# Mutating an antibody against a UPF0102 protein

The target is CO179_05015, a UPF0102 protein from Katanobacteria, and the sequence shown may be one domain of it.

Target: MEDRMQVGAWGEHRATTYLVENGFTILARNWRFKNRHEIDIVATKDDELVAIEVKTHAYPQETMPFEQVTKSKSRQITQALEIFAKEHNAHNMPLRIDVISIIRHPFSLEYFKSADFTL

The site combines a helical surface near the N-terminus with a loop and strand near the C-terminus. The binder is an antibody Fv, numbered sequentially along each chain.

Starting design: VH: EVQLVESGGGLVQPGRSLRLSCAASGFTFSVSDMHWVRQVPGKGLEWVSGIDPFGSYIGYVKSVKGRFTISRDNAKNSLYLQMNSLRAEDTALYYCVKIPLGYSPLARIGSWGQGTLVTVSS VL: DIQMTQSPSTLSASVGDRVTITCRASQSISNYLAWYQQKPGKAPKFLIYKASKLERGTPSRFSGSGDGTEFSLTISSLQPDDFATYYCLELDPLQLTFGQGTKVEIK

Folding the sequences together gives this model.
């Protein structure tokens, strides 16, 4: 069984590949601010600023990835993305949170364009 | 047009080495997983090795682990297979493969090369 | 590790027949399955990806179906060019798992 950290790093590489194939421009990976805010991937597409949460599991889980992004987590990511936008002169761009769910064994990848983000 | 062209096969004695190359064109090689697959004439296909776009995640079939090394050069759009300590059972036609696993129209196109023959015989 | 089991191993058919080949995965692979064709002395050719989607250049008489563990390839009206061996393949980015193949022969 693969180490959870090894599978997680692999999952972020898979997510990056998916995003580039789908016309996203990657702005940051594993972005952190004052050790209190973190975003797995920050990217742009169609004039939107997108935070992508990457969920990677070695094996299938009973809980669906969509259900694993709580309102509390969504608020944390939104706050982080707002800080990113301000620091990168993008605070007027629409913001969005998306989720990529990956299972290694057997391989699957699902993309969830989700999370309301009202400005 | 996706194209994969293998080279480097030949007749070699057991215990010797060969290096296979695959020249890729018509797709974004640097974001594609790549594989080597071999086929003994008249038999089915056997996966030999795979490599992710970043060169960080590599797999080998058990029978070649420790003897074969897959690598890639994204600047040259090239995939390689270094085959050391060759055995008679490594005799096969070796294919470079891009699987149809992608999320955009062009990235979804899968392709096989024509194969390069490796014969390991005394 | 995943095992892919095809059936039948050999299928005798006539031009115009409807032919169905099945592939079973030992555990769910969602729709991450491809079908390819190989004729003697020729390189393989992908026909179907993601279980049901036609690869560019694949004739419309080919169709794929399935999700999870059970998959099928159907040729609606067999043509002379379709006598070949057909294989299923799990679409995994780091390791490929092949079915053992189904040879479609002229009756």
């Amino acid at each position: 069984m693969e180490d959870r950290m090894q599978v997680g790093a692999w999952g972020e590489h898979r997510a990056t590949t998916y995003l580039v194939e789908n016309g996203f421009t990657i702005l940051a990976r594993n972005w952190r601010f004052k050790n209190r805010h973190e975003i797995d991937i920050v990217a742009t597409k169609d004039d939107e600023l997108v935070a992508i949460e990457v969920k990677t599991h070695a094996y299938p889980q009973e809980t669906m990835p969509f259900e694993q992004v709580t309102k509390s987590k969504s608020r944390q990511i939104t706050q982080a993305l707002e800080i990113f936008a301000k620091e990168h002169n993008a605070h007027n761009m629409p913001l969005r949170i998306d989720v990529i769910s990956i299972i290694r064994h057997p391989f699957s990848l699902e993309y969830f364009k989700s999370a309301d983000f009202t400005l | 047009e996706v194209q994969l062209v293998e080279s480097g096969g030949g007749l070699v004695q057991p215990g010797r080495s060969l290096r296979l190359s695959c020249a890729a064109s018509g797709f974004t090689f640097s974001v594609s997983d790549m594989h080597w697959v071999r086929q003994v004439p008249g038999k089915g296909l056997e996966w030999v090795s795979g490599i992710d776009p970043f060169g960080s995640y590599i797999g080998y079939v058990k029978s070649v682990k420790g003897r074969f090394t897959i690598s890639r050069d994204n600047a040259k759009n090239s995939l390689y297979l270094q085959m050391n300590s060759l055995r008679a059972e490594d005799t096969a036609l070796y294919y470079c493969v891009k699987i149809p696993l992608g999320y955009s129209p062009l990235a979804r196109i899968g392709s096989w090369g024509q194969g390069t023959l490796v014969t390991v015989s005394s | 590790d995943i095992q892919m089991t095809q059936s039948p191993s050999t299928l005798s058919a006539s031009v115009g027949d409807r032919v169905t080949i099945t592939c079973r995965a030992s555990q769910s692979i969602s729709n991450y399955l491809a079908w390819y064709q190989q004729k003697p002395g020729k390189a393989p050719k992908f026909l179907i990806y993601k279980a049901s989607k036609l690869e560019r250049g694949t004739p419309s008489r080919f169709s794929g179906s399935g999700d999870g563990t059970e998959f099928s390839l159907t040729i609606s009206s067999l043509q002379p060019d379709d006598f070949a061996t057909y294989y299923c393949l799990e679409l995994d980015p780091l390791q490929l798992t092949f079915g053992q193949g189904t040879k479609v022969e002229i009756k």

All structures here are models, and every verdict on binding comes from a calculation, not an experiment. Each variant is made from, and compared with, the best design so far.

## Heavy Ser56Glu

Heavy Ser56, in CDR-H2, grazes target His13. What does glutamate do here?

Predicted affinity is essentially unchanged, and serine stays. Glutamate rests more fully against His13, but this apparently adds little.

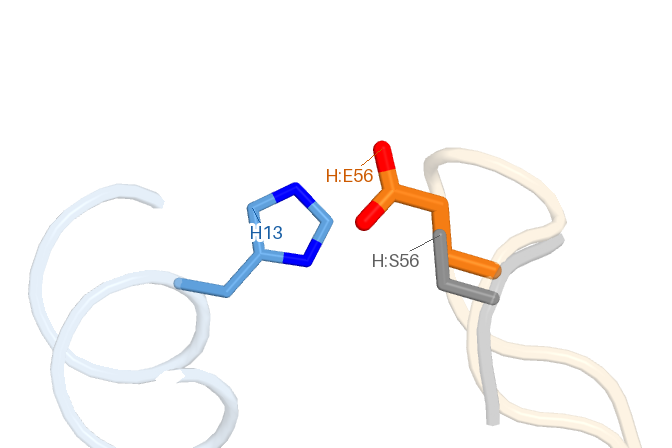
Heavy Ser56Glu beside target His13, with the old side chain gray, the new one orange and target residues blue. In every panel, a dashed line is a polar contact in that particular model; the description keeps to bonds found in a majority of the models.

## Heavy Tyr57Val

Heavy Tyr57, in CDR-H2, lies against target Ala9, Trp10 and His13 and hydrogen-bonds to the Trp10 backbone. How does valine compare?

The calculation strongly disfavors it and yields no reliable complex. Valine probably lacks the reach to cover this helical patch, and it has no hydroxyl.

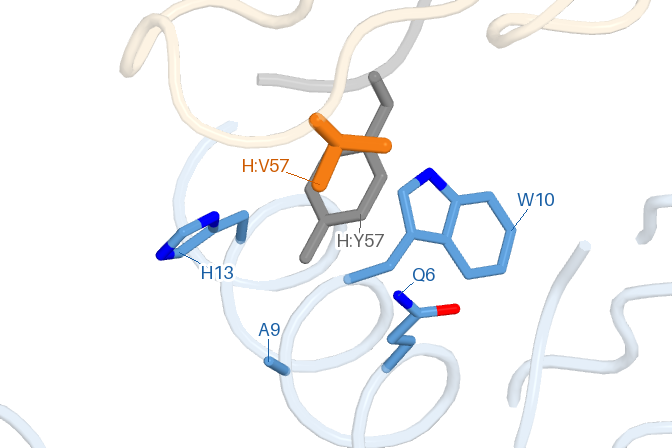
Heavy Tyr57Val with target Ala9, Trp10 and His13.

## Heavy Tyr57Asp

What if aspartate takes over from the same tyrosine against target Ala9, Trp10 and His13?

Predicted affinity is far lower, with no dependable binding geometry. A short, charged group seems a poor substitute for a broad ring.

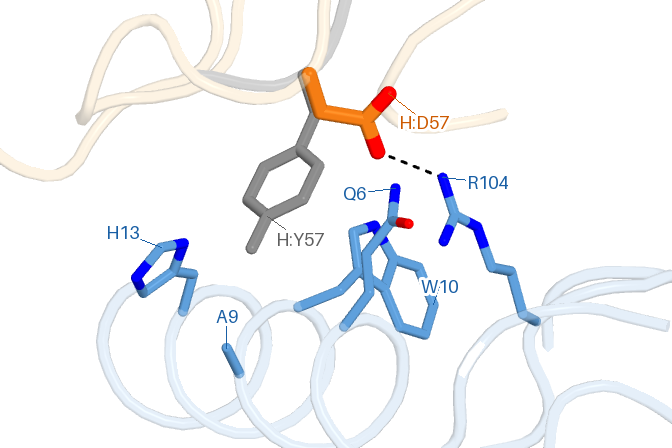
Heavy Tyr57Asp with target Ala9, Trp10, His13 and Arg104.

## Light Asp92Val

Light Asp92, in CDR-L3, forms a salt bridge with target Arg104. What follows from placing valine there?

The modelled interface deteriorates sharply, leaving the antibody's placement uncertain. Valine cannot pair with arginine's charge, which likely explains the loss.

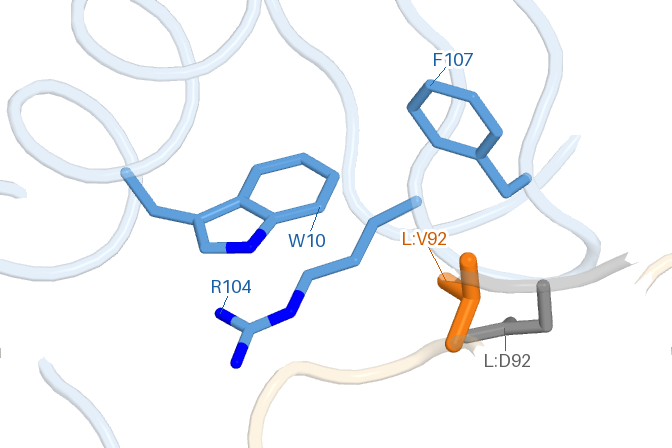
Light Asp92Val with target Trp10, Arg104 and Phe107.

## Light Leu33Val

Light Leu33, in CDR-L1, makes no consistent contact with the target. Does shortening it to valine matter?

The calculation rates the two about equally, so leucine stays. Valine also stays clear of the target, while shifts elsewhere may cancel out: heavy Val31 gains a backbone hydrogen bond to target Thr17, for example, and heavy Tyr103 loses its bond to target Glu21.

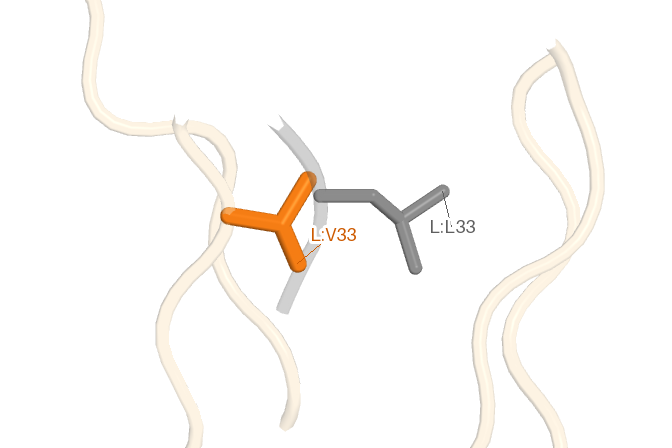
Light Leu33Val, with no target residue near enough to draw.

## Light Tyr32Phe

Light Tyr32, in CDR-L1, sits against target Phe107 and Ser108 and hydrogen-bonds to the Leu109 backbone. What is the effect of removing its hydroxyl?

The mutation is predicted to diminish binding. Phenylalanine keeps the packing but loses the hydrogen bond, suggesting that a ring here is less useful without that polar link.

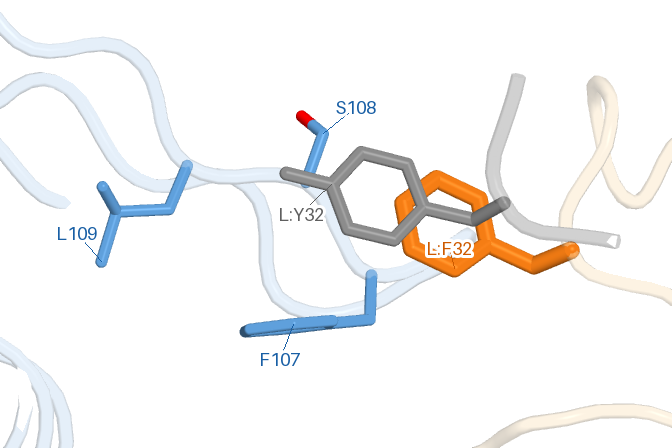
Light Tyr32Phe with target Phe107, Ser108 and Leu109.

## Heavy Tyr103Arg

Heavy Tyr103, in CDR-H3, nestles against target Tyr18 and Leu109, and its backbone hydrogen-bonds to Glu21. How does arginine fare?

It is computed to be highly unfavorable, and no trustworthy complex emerges. Although target Glu21 is nearby, this side chain's hydrophobic neighbors probably suit a ring better than a charge.

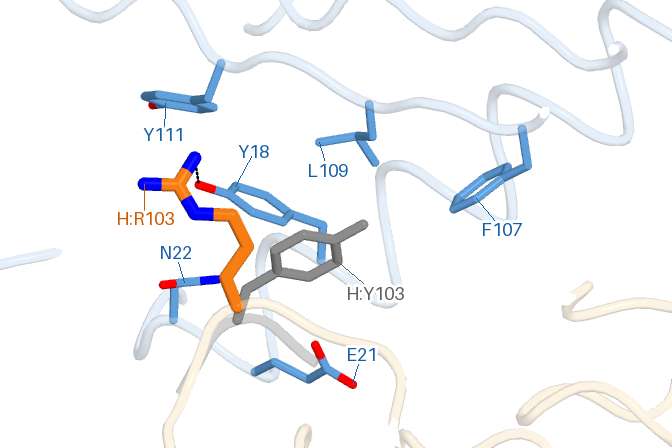
Heavy Tyr103Arg with target Tyr18, Glu21 and Leu109.

## Heavy Ser104Asp

Heavy Ser104, in CDR-H3, only brushes target Glu21. What happens with aspartate?

Predicted affinity is lower, and the model settles on no convincing arrangement. Repulsion between the neighboring carboxylates is a plausible cause.

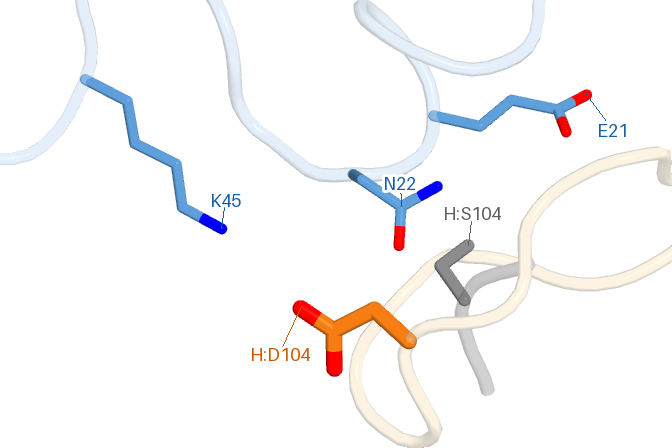
Heavy Ser104Asp with target Glu21, Asn22 and Lys45.

## Light Asp92Arg

Light Asp92 pairs with target Arg104. What does reversing its charge do?

The calculation heavily disfavors arginine and cannot place the antibody reliably. Like valine, it removes the salt bridge, and it may also repel target Arg104.

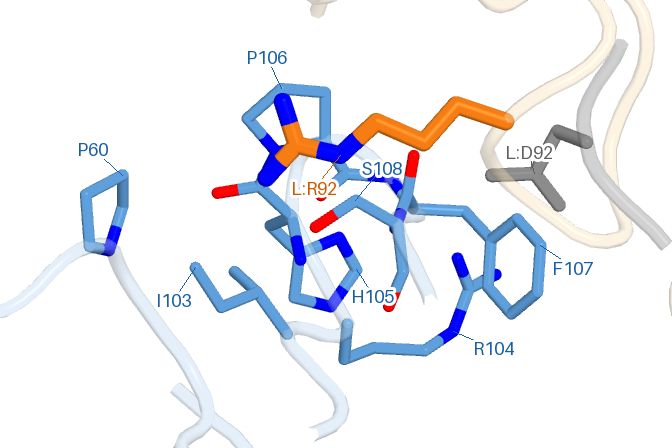
Light Asp92Arg laid onto the earlier design's pose, near target Arg104, Pro106 and Phe107.

## Heavy Ala107Gly

Heavy Ala107, in CDR-H3, leans against target Glu21. What comes of deleting its methyl group?

The modelled interface improves, making this the best design so far. Glycine itself hardly meets Glu21, but heavy Ser104 now presses against that residue and hydrogen-bonds to it through both backbone and side chain. Extra room or flexibility probably lets the loop settle around the glutamate.

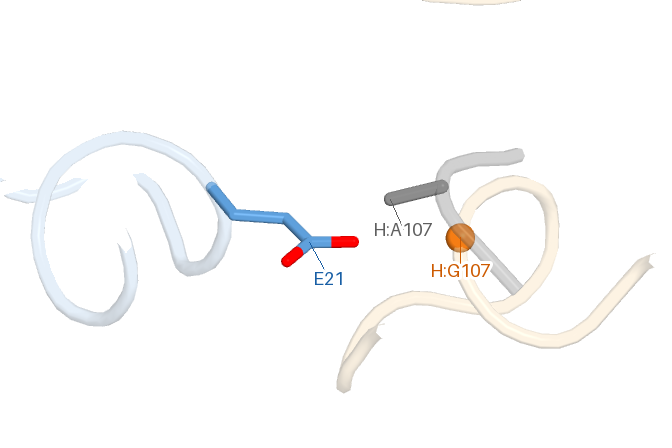
Heavy Ala107Gly with target Glu21.

## Heavy Ser104Asp with heavy Gly107

Heavy Ser104 now hydrogen-bonds to target Glu21. How does aspartate behave in this setting?

The calculation disfavors it here too. Aspartate still touches Glu21, but the hydrogen bonds give way to like charges at close range, supporting repulsion as an explanation in both settings.

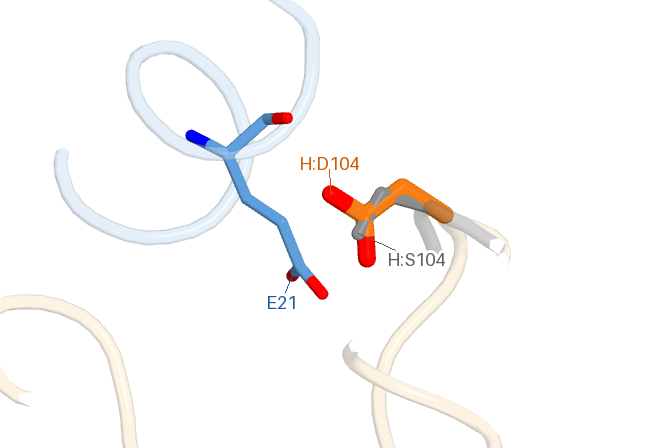
Heavy Ser104Asp with target Glu21.

## Light Tyr32Met

Light Tyr32 contacts target Phe107 and Ser108 and bonds to the Leu109 backbone. What does methionine make of this position?

It is predicted to boost binding and joins heavy Gly107 in the best design so far. Methionine retains only the Phe107 contact, while light Ser30 replaces light Ile29 against target Pro106.

Both methionine and phenylalanine give up the hydrogen bond, so that bond appears dispensable given a suitable side chain. Methionine's flexibility may allow a better fit, though the contacts alone do not explain the gain.

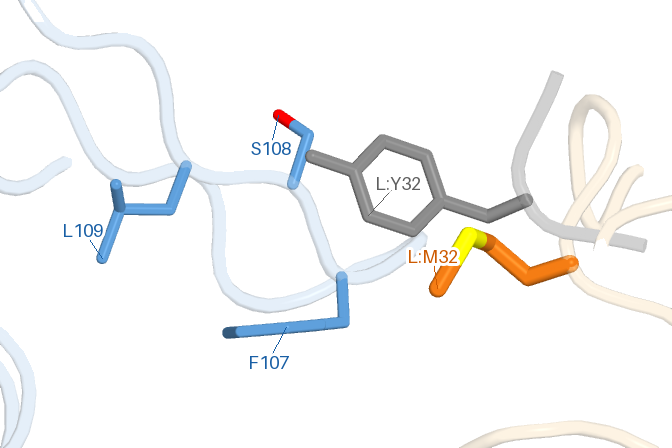
Light Tyr32Met with target Phe107, Ser108 and Leu109.

## Heavy Gly102Ala

Heavy Gly102, in CDR-H3, makes glancing contact with target Glu21. What does an added methyl group change?

The modelled interface deteriorates. Alanine's own contact remains marginal, but heavy Tyr103 and Ser104 lose their backbone hydrogen bonds to Glu21. Glycine may permit a loop shape that aims those backbone groups at the carboxylate.

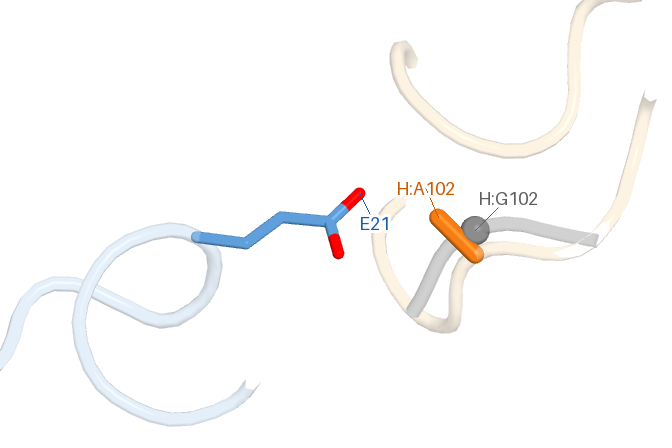
Heavy Gly102Ala with target Glu21.

## Heavy Tyr57Ala

Heavy Tyr57 now covers target Met5, Trp10 and His13, still bonding to the Trp10 backbone. How does alanine compare?

Predicted affinity falls. Alanine touches Met5 and Trp10 but loses the His13 contact and the hydrogen bond. New contacts, including a bond from heavy Ser56 to target His13, evidently do not compensate. As with valine and aspartate, the missing tyrosine ring and hydroxyl are the likely cause.

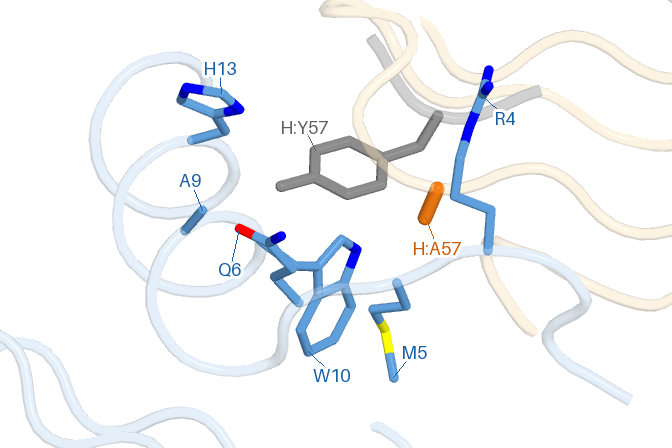
Heavy Tyr57Ala with target Met5, Trp10 and His13.

## Heavy Asp33Gly

Heavy Asp33, in CDR-H1, forms a salt bridge with target Arg14. What is the result of changing it to glycine?

The mutation is predicted to diminish binding greatly, and no credible complex is found. The charge pair probably anchors the antibody on the helix, though glycine could also loosen the loop.

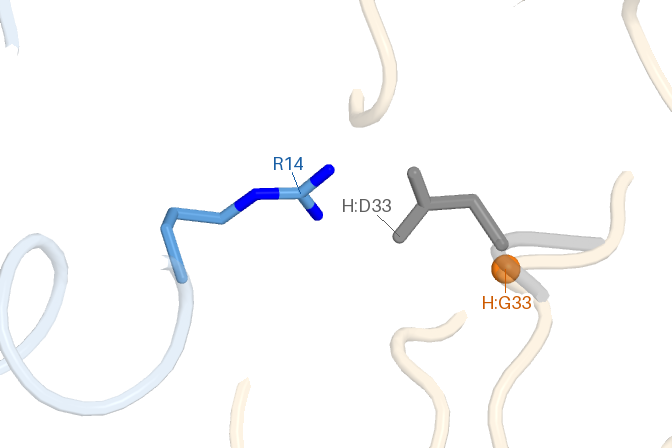
Heavy Asp33Gly laid onto the earlier design's pose, with target Arg14.

## Heavy Gly102Asp

Heavy Gly102 skims target Glu21. What does aspartate bring to this spot?

It is computed to be unfavorable. Aspartate gains a salt bridge with target Arg14 but sits near the like charge of Glu21, and light Pro93 loses contact with Arg14. As with alanine, the backbone bonds from heavy Tyr103 and Ser104 to Glu21 disappear, pointing to disturbed loop geometry as the shared problem.

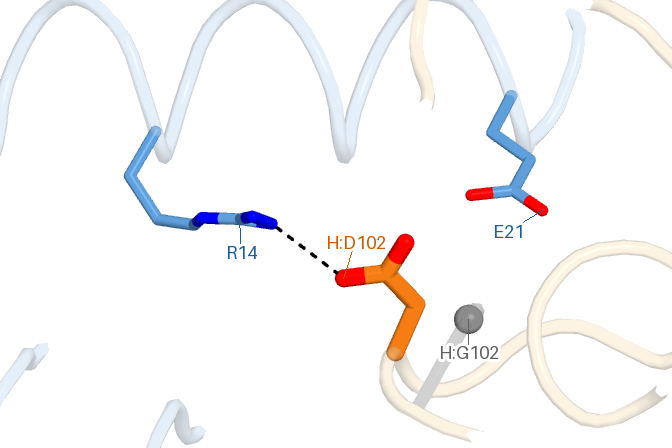
Heavy Gly102Asp with target Arg14 and Glu21.

## The resulting design

The best design overall carries heavy Ala107Gly and light Tyr32Met. Its predicted affinity is far higher than the starting design's, and its modelled interface is moderately confident.

Final design: VH: EVQLVESGGGLVQPGRSLRLSCAASGFTFSVSDMHWVRQVPGKGLEWVSGIDPFGSYIGYVKSVKGRFTISRDNAKNSLYLQMNSLRAEDTALYYCVKIPLGYSPLGRIGSWGQGTLVTVSS VL: DIQMTQSPSTLSASVGDRVTITCRASQSISNMLAWYQQKPGKAPKFLIYKASKLERGTPSRFSGSGDGTEFSLTISSLQPDDFATYYCLELDPLQLTFGQGTKVEIK

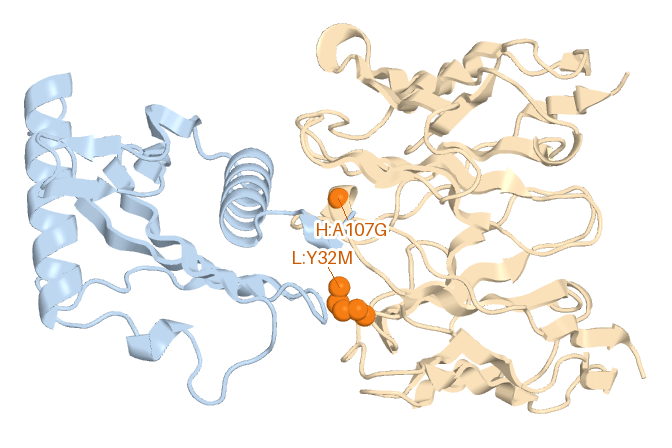
The whole final complex, with the target pale blue, the binder pale orange and side chains that differ from the start as orange spheres.

## What this target wants

The predictions favor acidic partners for the target's arginines: heavy Asp33 for Arg14 and light Asp92 for Arg104. They also favor tyrosine at heavy 57, against target Met5, Trp10 and His13, and at heavy 103, against target Tyr18 and Leu109.

Around target Glu21, they favor a CDR-H3 that offers hydrogen bonds, with serine at heavy 104 and glycine at heavy 102 and 107. Against target Phe107, flexible methionine is preferred at light 32. Heavy Leu101 and light Pro93 also touch that ring, but their contributions are untested.

The calculations argue against breaking either salt bridge, shrinking heavy Tyr57, putting arginine at heavy 103 or phenylalanine at light 32, adding a side chain at heavy 102, or bringing negative charge close to target Glu21.